# Nanobody swaps against a YhbY family RNA-binding protein

The target is a YhbY family RNA-binding protein from a Tissierellia bacterium.

Target sequence: MISGKDRSYLKGLAHNLQPLLHIGKNGLSESFYAEADKILDDHELVKFAILDAADLKAKPTANQVAEALEAEFIQAVGKKFVLYRRSRTLSAADRIRLP

Starting nanobody, numbered sequentially along the chain: QVQLQESGGGLVQAGESLRLSCAASGGTFSNYDMGWFRQAPGKEREFVASILRYGFTQYAMDFVKGRFTISRDNSKNTLYLQMNSLKPEDTAVYYCAAARNANVLIAGQPSVYWGQGTQVTVSS

Backbone model:
Amino acid sequence: MISGKDRSYLKGLAHNLQPLLHIGKNGLSESFYAEADKILDDHELVKFAILDAADLKAKPTANQVAEALEAEFIQAVGKKFVLYRRSRTLSAADRIRLP
Amino acid sequence: QVQLQESGGGLVQAGESLRLSCAASGGTFSNYDMGWFRQAPGKEREFVASILRYGFTQYAMDFVKGRFTISRDNSKNTLYLQMNSLKPEDTAVYYCAAARNANVLIAGQPSVYWGQGTQVTVSS
Repeated sequence: MISGKDRSYLKGLAHNLQPLLHIGKNGLSESFYAEADKILDDHELVKFAILDAADLKAKPTANQVAEALEAEFIQAVGKKFVLYRRSRTLSAADRIRLP
Repeated sequence: QVQLQESGGGLVQAGESLRLSCAASGGTFSNYDMGWFRQAPGKEREFVASILRYGFTQYAMDFVKGRFTISRDNSKNTLYLQMNSLKPEDTAVYYCAAARNANVLIAGQPSVYWGQGTQVTVSS
């Protein structure tokens, strides 16, 4: 659970992120979830992009993925969304320091 | 822990090119996201470019994109910054940086590993 201040900070960090994962015509497959879980554990704050072929809306998709991966929804803009999850494998020094 | 050493700085004339190198040791280079920052006299250190261990690159869009190219060679544990069409305002100490988390790196948080810096001076 993150505070409103933490959420604001994370939205600021996310502003210039490049998407690390793309959701294509195969949608929210098992392989997508496995890769998303790993990337969230490596970077904690991750931007996703929904390709036109997926025919998905950003906010509903973001909420579904966040629930499935036990991640926090940070924002959705256009065809992109940002999730946050504190890493289970990184040391405290390597995790994002929140205000 | 990882140790970083920059090289390739120097004095050049406006319009010329330089290639900076950063040698990494003391860790598994492929597990780090890498970046370049610079600090001009009397200014705060600013982000220049980053390259993630996944190969994604990010540039400070306001002043460097199109002239600078970041790259890495994991087999040599080396980060590069190719700087073309140099201008006097590019004069700064350039720092190599590394972190296990790209968001920590870009934010410049305390756990970032820093090199000692290499001076780049561009005369008109």

Every structure and binding verdict here came from computation, not from experiment.

## CDR3 and the target's C-terminal stretch

The first mutant was Q109G, in the nanobody's CDR3. Q109 hydrogen-bonded to the target's Y9 and R97 backbone, and also rested against R97. Once the swap was made, the predicted interaction was severely undermined. No reliable pose emerged, plausibly because glycine has no side chain to reach the target and also loosens the loop.

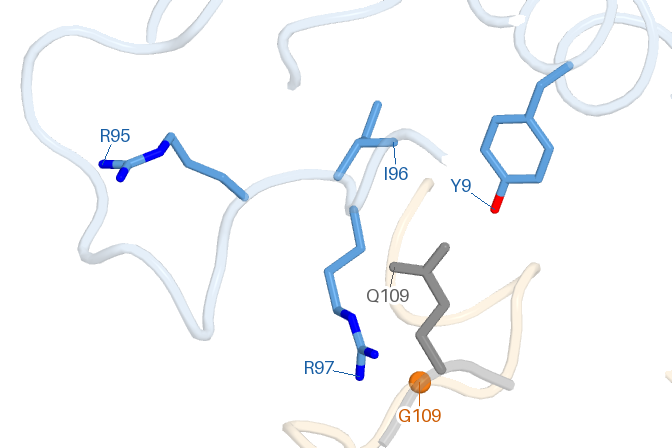
Q109G near target Y9, R95, I96 and R97, with the old side chain gray, the new one orange and target residues blue. These views use one predicted model apiece and draw its polar contacts as dashes; only those that persist from model to model count as bonds in the text.

V104F+S111L changed a valine that lay against the target's I96 and a serine that touched A93 and hydrogen-bonded to its backbone. The pair appeared highly detrimental to predicted binding, leaving no trustworthy pose. Added bulk or the missing hydroxyl could have been responsible, but neither swap was tested alone.

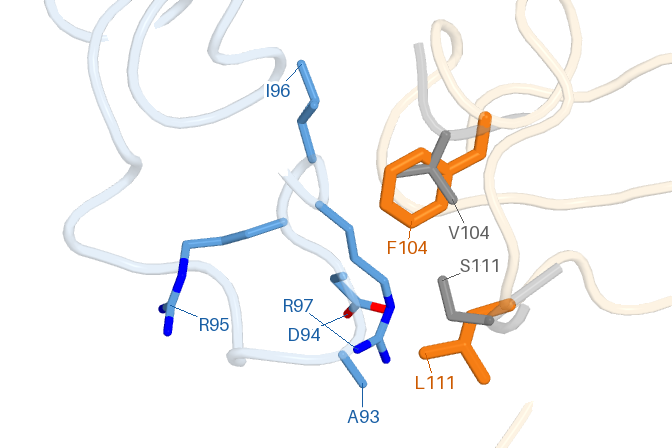
V104F+S111L beside the target stretch from A93 to R97.

Q109S put a short polar residue in place of the glutamine that reached the target's Y9 and R97. This mutant was predicted to bind far less strongly than the parent sequence, still the starting design. Its placement was uncertain. Serine can form hydrogen bonds, so the result suggested that glutamine's length mattered too.

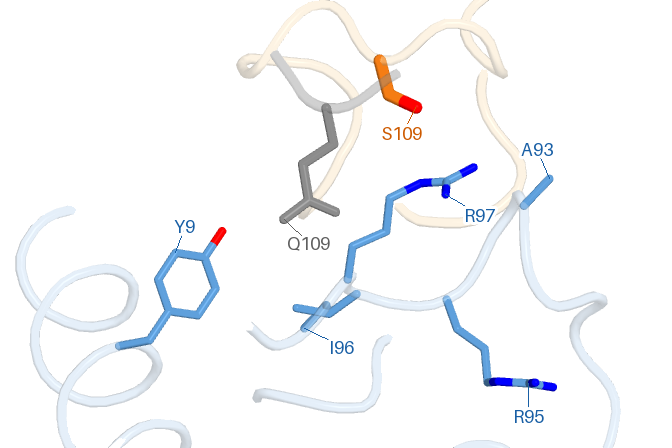
Q109S with target Y9, A93, R95, I96 and R97.

## The loops around the target's L20 and H43

F56P+N103D involved both CDR2 and CDR3. F56 leaned on the target's L20, while N103 hydrogen-bonded to the backbone of H43 and L45 and nestled against L45 and I96. Given these swaps, predicted binding dropped sharply, and the complex could not be modelled with confidence. Proline may have distorted CDR2, or aspartate, which lacks asparagine's side-chain hydrogen-bond donor, may have suited the target backbone poorly.

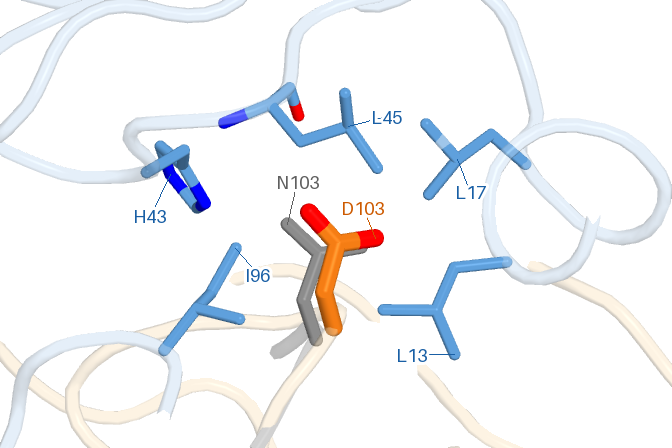
N103D among target L13, L17, H43, L45 and I96.

R100N+A102K replaced a CDR3 arginine lying against the target's D94 and an alanine that only grazed H43. With both in place, the modelled interaction was badly weakened and no dependable pose remained. The pair moved a positive charge away from an acidic neighbor and toward a histidine, though the individual effects could not be separated.

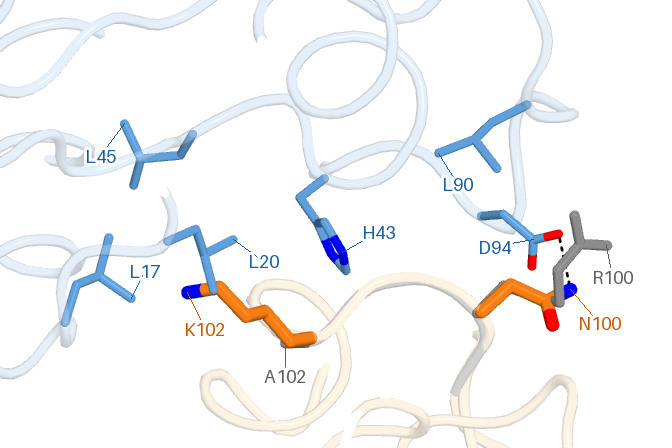
R100N+A102K with target L17, L20, H43, L45, L90 and D94.

N101S+N103D changed both asparagines in this part of CDR3. N101 touched the target's H43 and hydrogen-bonded to E44 and the backbone of H43 and D94, while N103 engaged the H43 and L45 backbone. The combination looked very harmful to computed binding. No convincing arrangement was found, perhaps because so much of the hydrogen-bond network was disturbed at once.

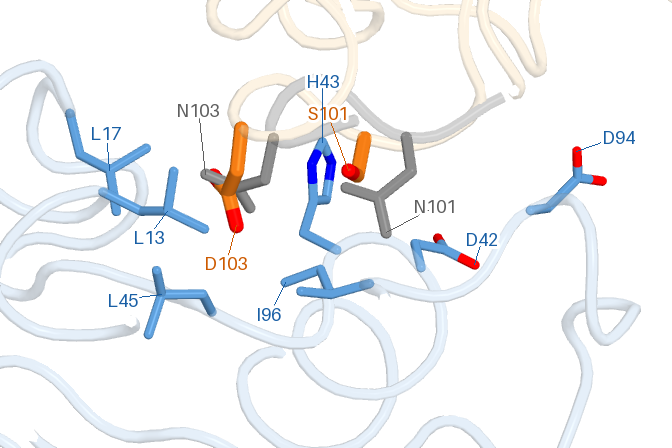
N101S+N103D near target L13, L17, D42, H43, L45, D94 and I96.

## Contacts along the target's A93–R97 and H15–L20 segments

Q109W+S111Y installed aromatic rings where the nanobody had hydrogen-bonded to the target's Y9 and the backbone of R97 and A93. The mutant was expected to bind much more weakly than the parent sequence and had no well-defined pose. Large rings may not have fitted where slimmer polar groups approached the backbone, although either swap could have caused the loss.

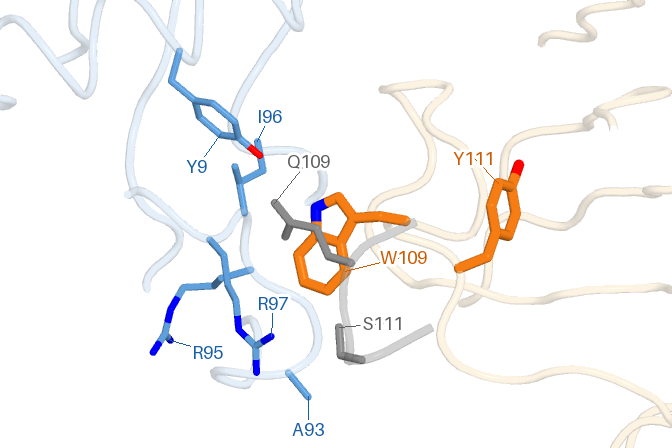
Q109W+S111Y facing target Y9, A93, R95, I96 and R97.

Q58H altered a CDR2 glutamine that rested on the target's Q18. Predicted binding fell, though less steeply than with the preceding mutants. The pose was again unreliable, so the cause was unclear. A rigid ring may have adapted to this target loop less easily than a flexible amide.

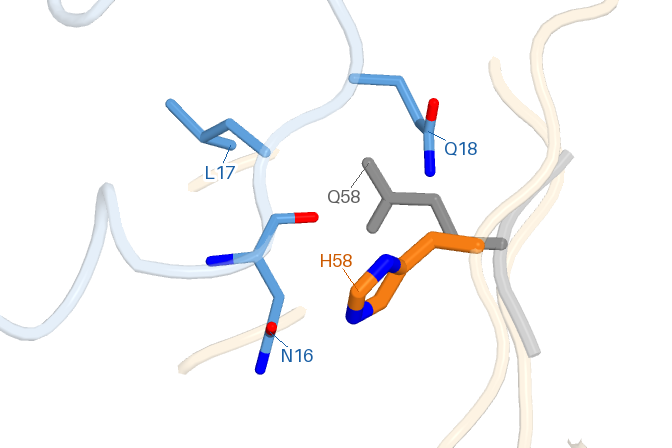
Q58H next to target N16, L17 and Q18.

N101K put lysine in place of the asparagine linking the target's H43, E44 and D94. Once it was made, the computed interaction was greatly weakened, with no credible pose. A positive charge might seem attractive near acidic residues, but lysine probably could not reproduce the hydrogen-bond geometry of a short amide.

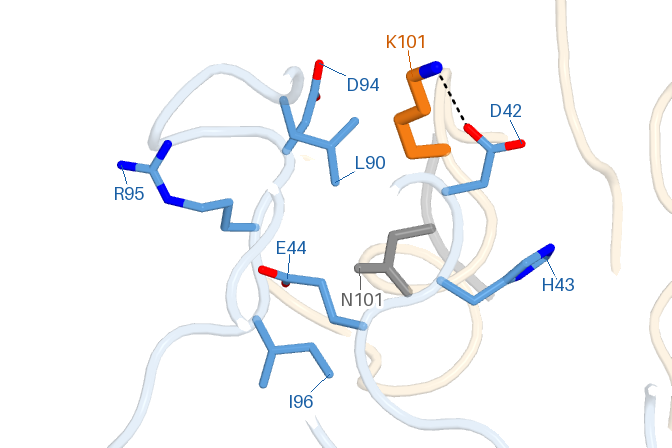
N101K surrounded by target D42, H43, E44, L90, D94, R95 and I96.

F56L+Q109G trimmed the nanobody's contact with the target's L20 and removed the side chain reaching Y9 and R97. The pair appeared detrimental to predicted binding and gave no secure pose. The loss was smaller than with Q109G alone, but two uncertain models were weak grounds for calling leucine helpful.

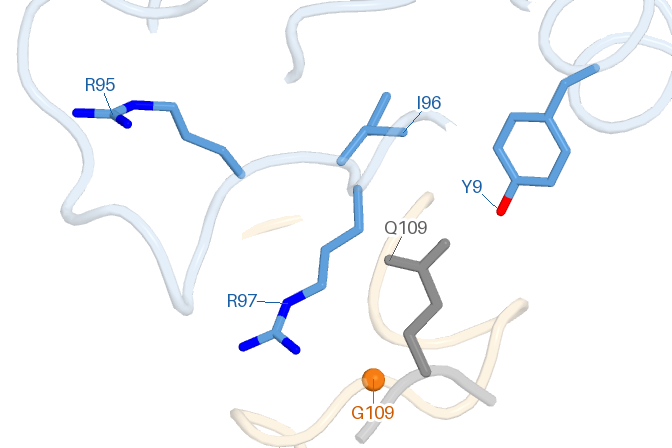
Q109G with target Y9, R95, I96 and R97.

P110E replaced a CDR3 proline that lay against the target's R97. This mutant was predicted to bind more strongly than the parent sequence, and it became the new parent. E110 only brushed R97, so no salt bridge explained the gain. Elsewhere, the nanobody's F47 met target N16, M61 met H15, and V104 shifted from I96 to D94, while Q109 lost its hydrogen bond to Y9. Removing proline's constraint may have let the nanobody settle differently.

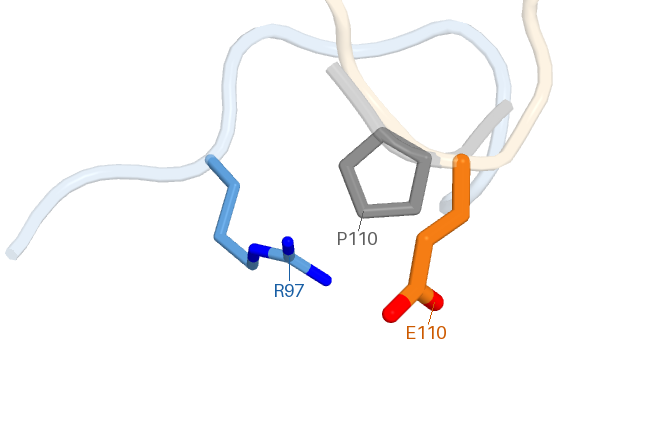
P110E beside target R97.

N101S was then tested alone on the P110E parent, where N101 touched the target's H43 and hydrogen-bonded to E44 and the D94 backbone. Modelled binding dropped steeply, and the pose became unreliable. With shorter serine and longer lysine both faring badly, asparagine's particular reach and amide group seemed to be what this site needed.

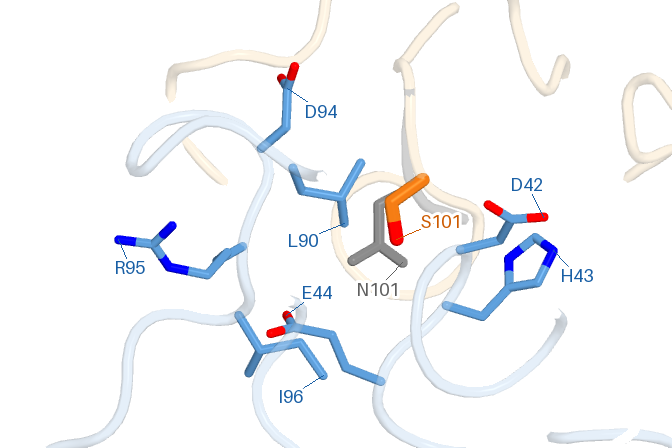
N101S amid target D42, H43, E44, L90, D94, R95 and I96.

Y59M+S111T changed a CDR2 tyrosine that skimmed the target's N16 and the serine bonded to the A93 backbone. After these swaps, the predicted interaction was weakened. T111 kept serine's contacts and M59 settled against target N16 and L17, but the nanobody lost D33's hydrogen bond to H43, L52's contact with H43 and F47's with N16. A local gain apparently came at the expense of the wider fit, with neither swap identifiable as the cause.

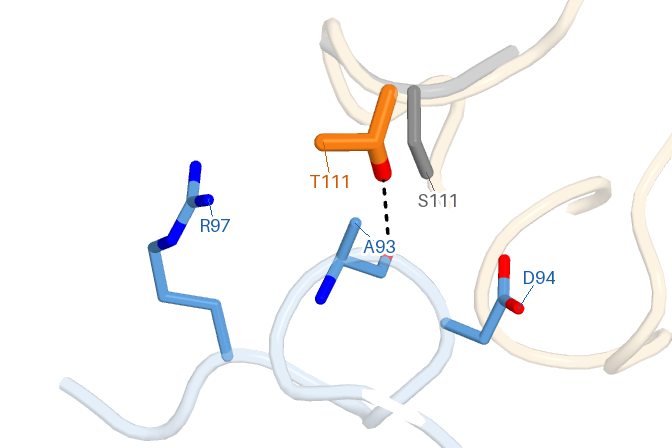
S111T with target A93, D94 and R97.

## CDR3 and the surface around the target's H43, L45 and I96

N103W+V104H enlarged the asparagine bonded to the target's H43 and L45 backbone and the valine now resting on D94 and R95. The pair appeared severely detrimental to computed binding. No pose could be trusted, and crowding by adjacent rings or the loss of the amide were both plausible explanations.

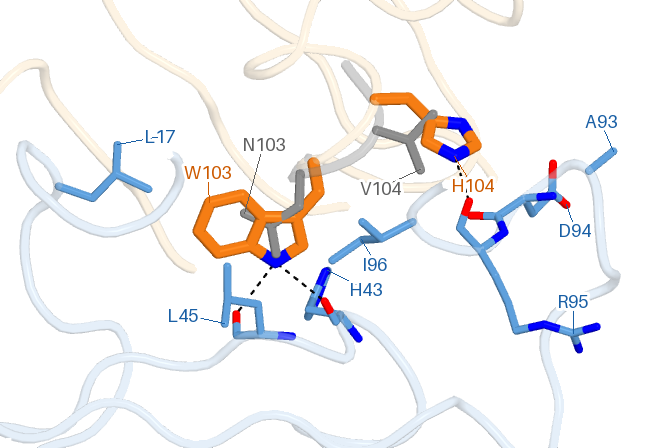
N103W+V104H near target L17, H43, L45 and A93 through I96.

G108Q added a side chain at a CDR3 position with no lasting target contact. The mutant was predicted to bind more strongly than the parent sequence, so G108Q was carried forward with P110E. Q108 made no lasting contact either, leaving the gain unexplained by the interface. Replacing glycine may have steadied the loop.

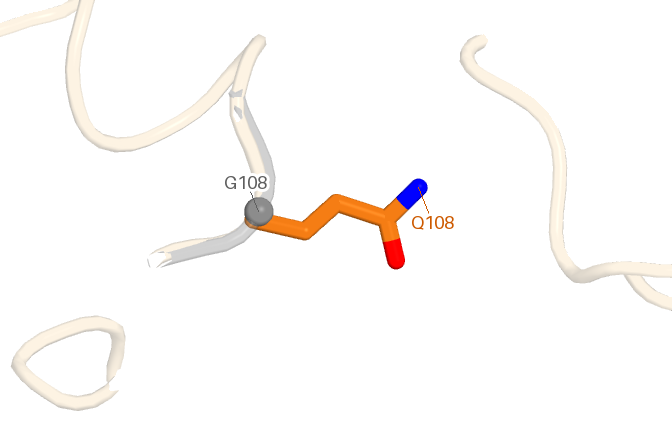
G108Q, with no target residue close enough to be drawn.

R100K+A107L changed the arginine against the target's D94 and an alanine with only glancing contact to Y9 and L13. Predicted binding stayed about level, and the parent sequence was retained. K100 still lay on D94 and L107 reached L13. The nanobody's Y54 also met target I39 and S111 hydrogen-bonded to D94, but N103 lost its packing against L45. These changes may have offset one another.

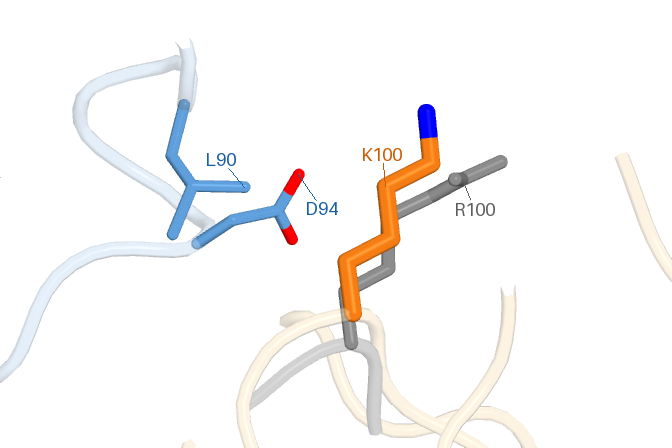
R100K alongside target L90 and D94.

N103V swapped a hydrophobic residue for the asparagine that bonded to the target's H43 and L45 backbone and touched L45 and I96. Once it was made, the modelled interaction was undermined. V103 nestled among target L13, L17, L45 and I96, and the nanobody's A107 gained contact with L13, but the backbone hydrogen bonds disappeared. The extra packing apparently did not compensate for them.

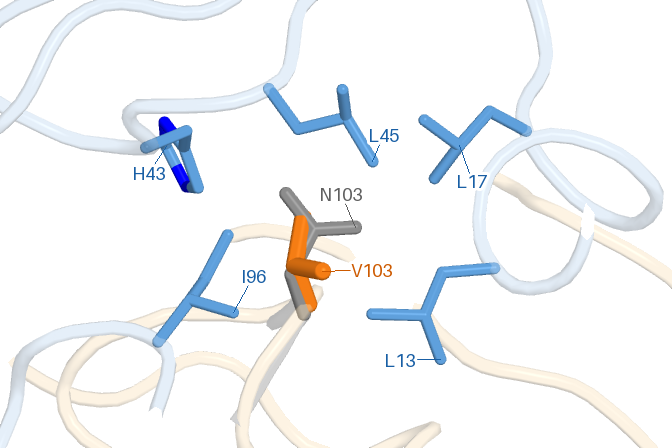
N103V among target L13, L17, H43, L45 and I96.

Y54N+A102L changed a CDR2 tyrosine that hydrogen-bonded to the target's D42 and rested on H43, plus the CDR3 alanine at the edge of H43. The pair appeared beneficial to predicted binding and was kept. L102 lay against H43 and hydrogen-bonded to it through its own backbone, while the nanobody's Q58 gained a bond to the Q18 backbone. N54 had no persistent target contact, and R53 lost its salt bridge to D42. Leucine may have taken over tyrosine's role at H43, but neither swap was isolated.

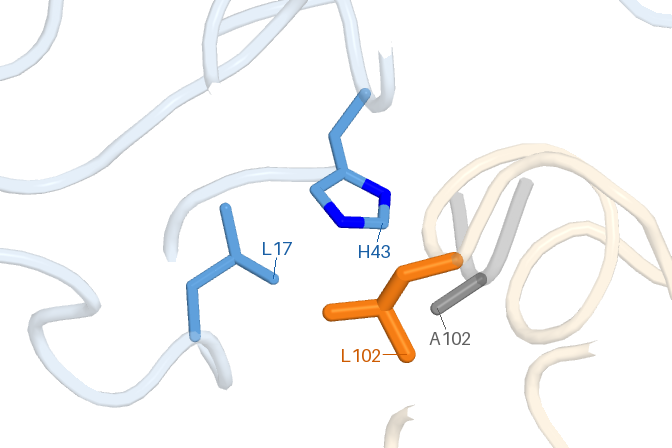
A102L next to target L17 and H43.

## The whole interface

The best design carried Y54N+A102L+G108Q+P110E. It was predicted to bind far better than the starting nanobody, with a confidently modelled interface.

Final sequence: QVQLQESGGGLVQAGESLRLSCAASGGTFSNYDMGWFRQAPGKEREFVASILRNGFTQYAMDFVKGRFTISRDNSKNTLYLQMNSLKPEDTAVYYCAAARNLNVLIAQQESVYWGQGTQVTVSS

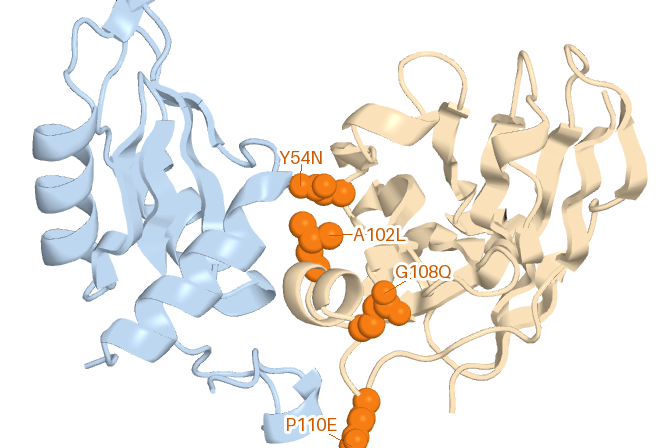
The final complex, with the target pale blue, the nanobody pale orange and side chains that differ from the start as orange spheres.

The predictions favored a CDR3 that hydrogen-bonds to the target's backbone. Single swaps supported asparagine at nanobody position 101, bridging target E44 and the D94 backbone, and at 103, engaging the H43 and L45 backbone. They also supported glutamine at 109, which finally bonded to the R95 and R97 backbone, and at 58, beside Q18. A small hydroxyl residue at 111 maintained the bond to A93.

Around these bonds, the favored model placed the nanobody's hydrophobic L52 and F56 on target L20, L102 on H43, and compact V104 on D94 and R95. Nanobody D33 hydrogen-bonded to H43, and a long basic residue at 100 lay by D94. Glutamine at 108 and glutamate at 110 were preferred over glycine and proline despite little direct contact, while bonds to target Y9 and D42 seemed dispensable.

The predictions argued against shortening Q109, replacing N101, or trading N103's hydrogen bonds for hydrophobic packing. Bulky residues at 103, 104, 109 and 111, aspartate at 103 and proline at 56 also looked risky, though they were only tested in pairs.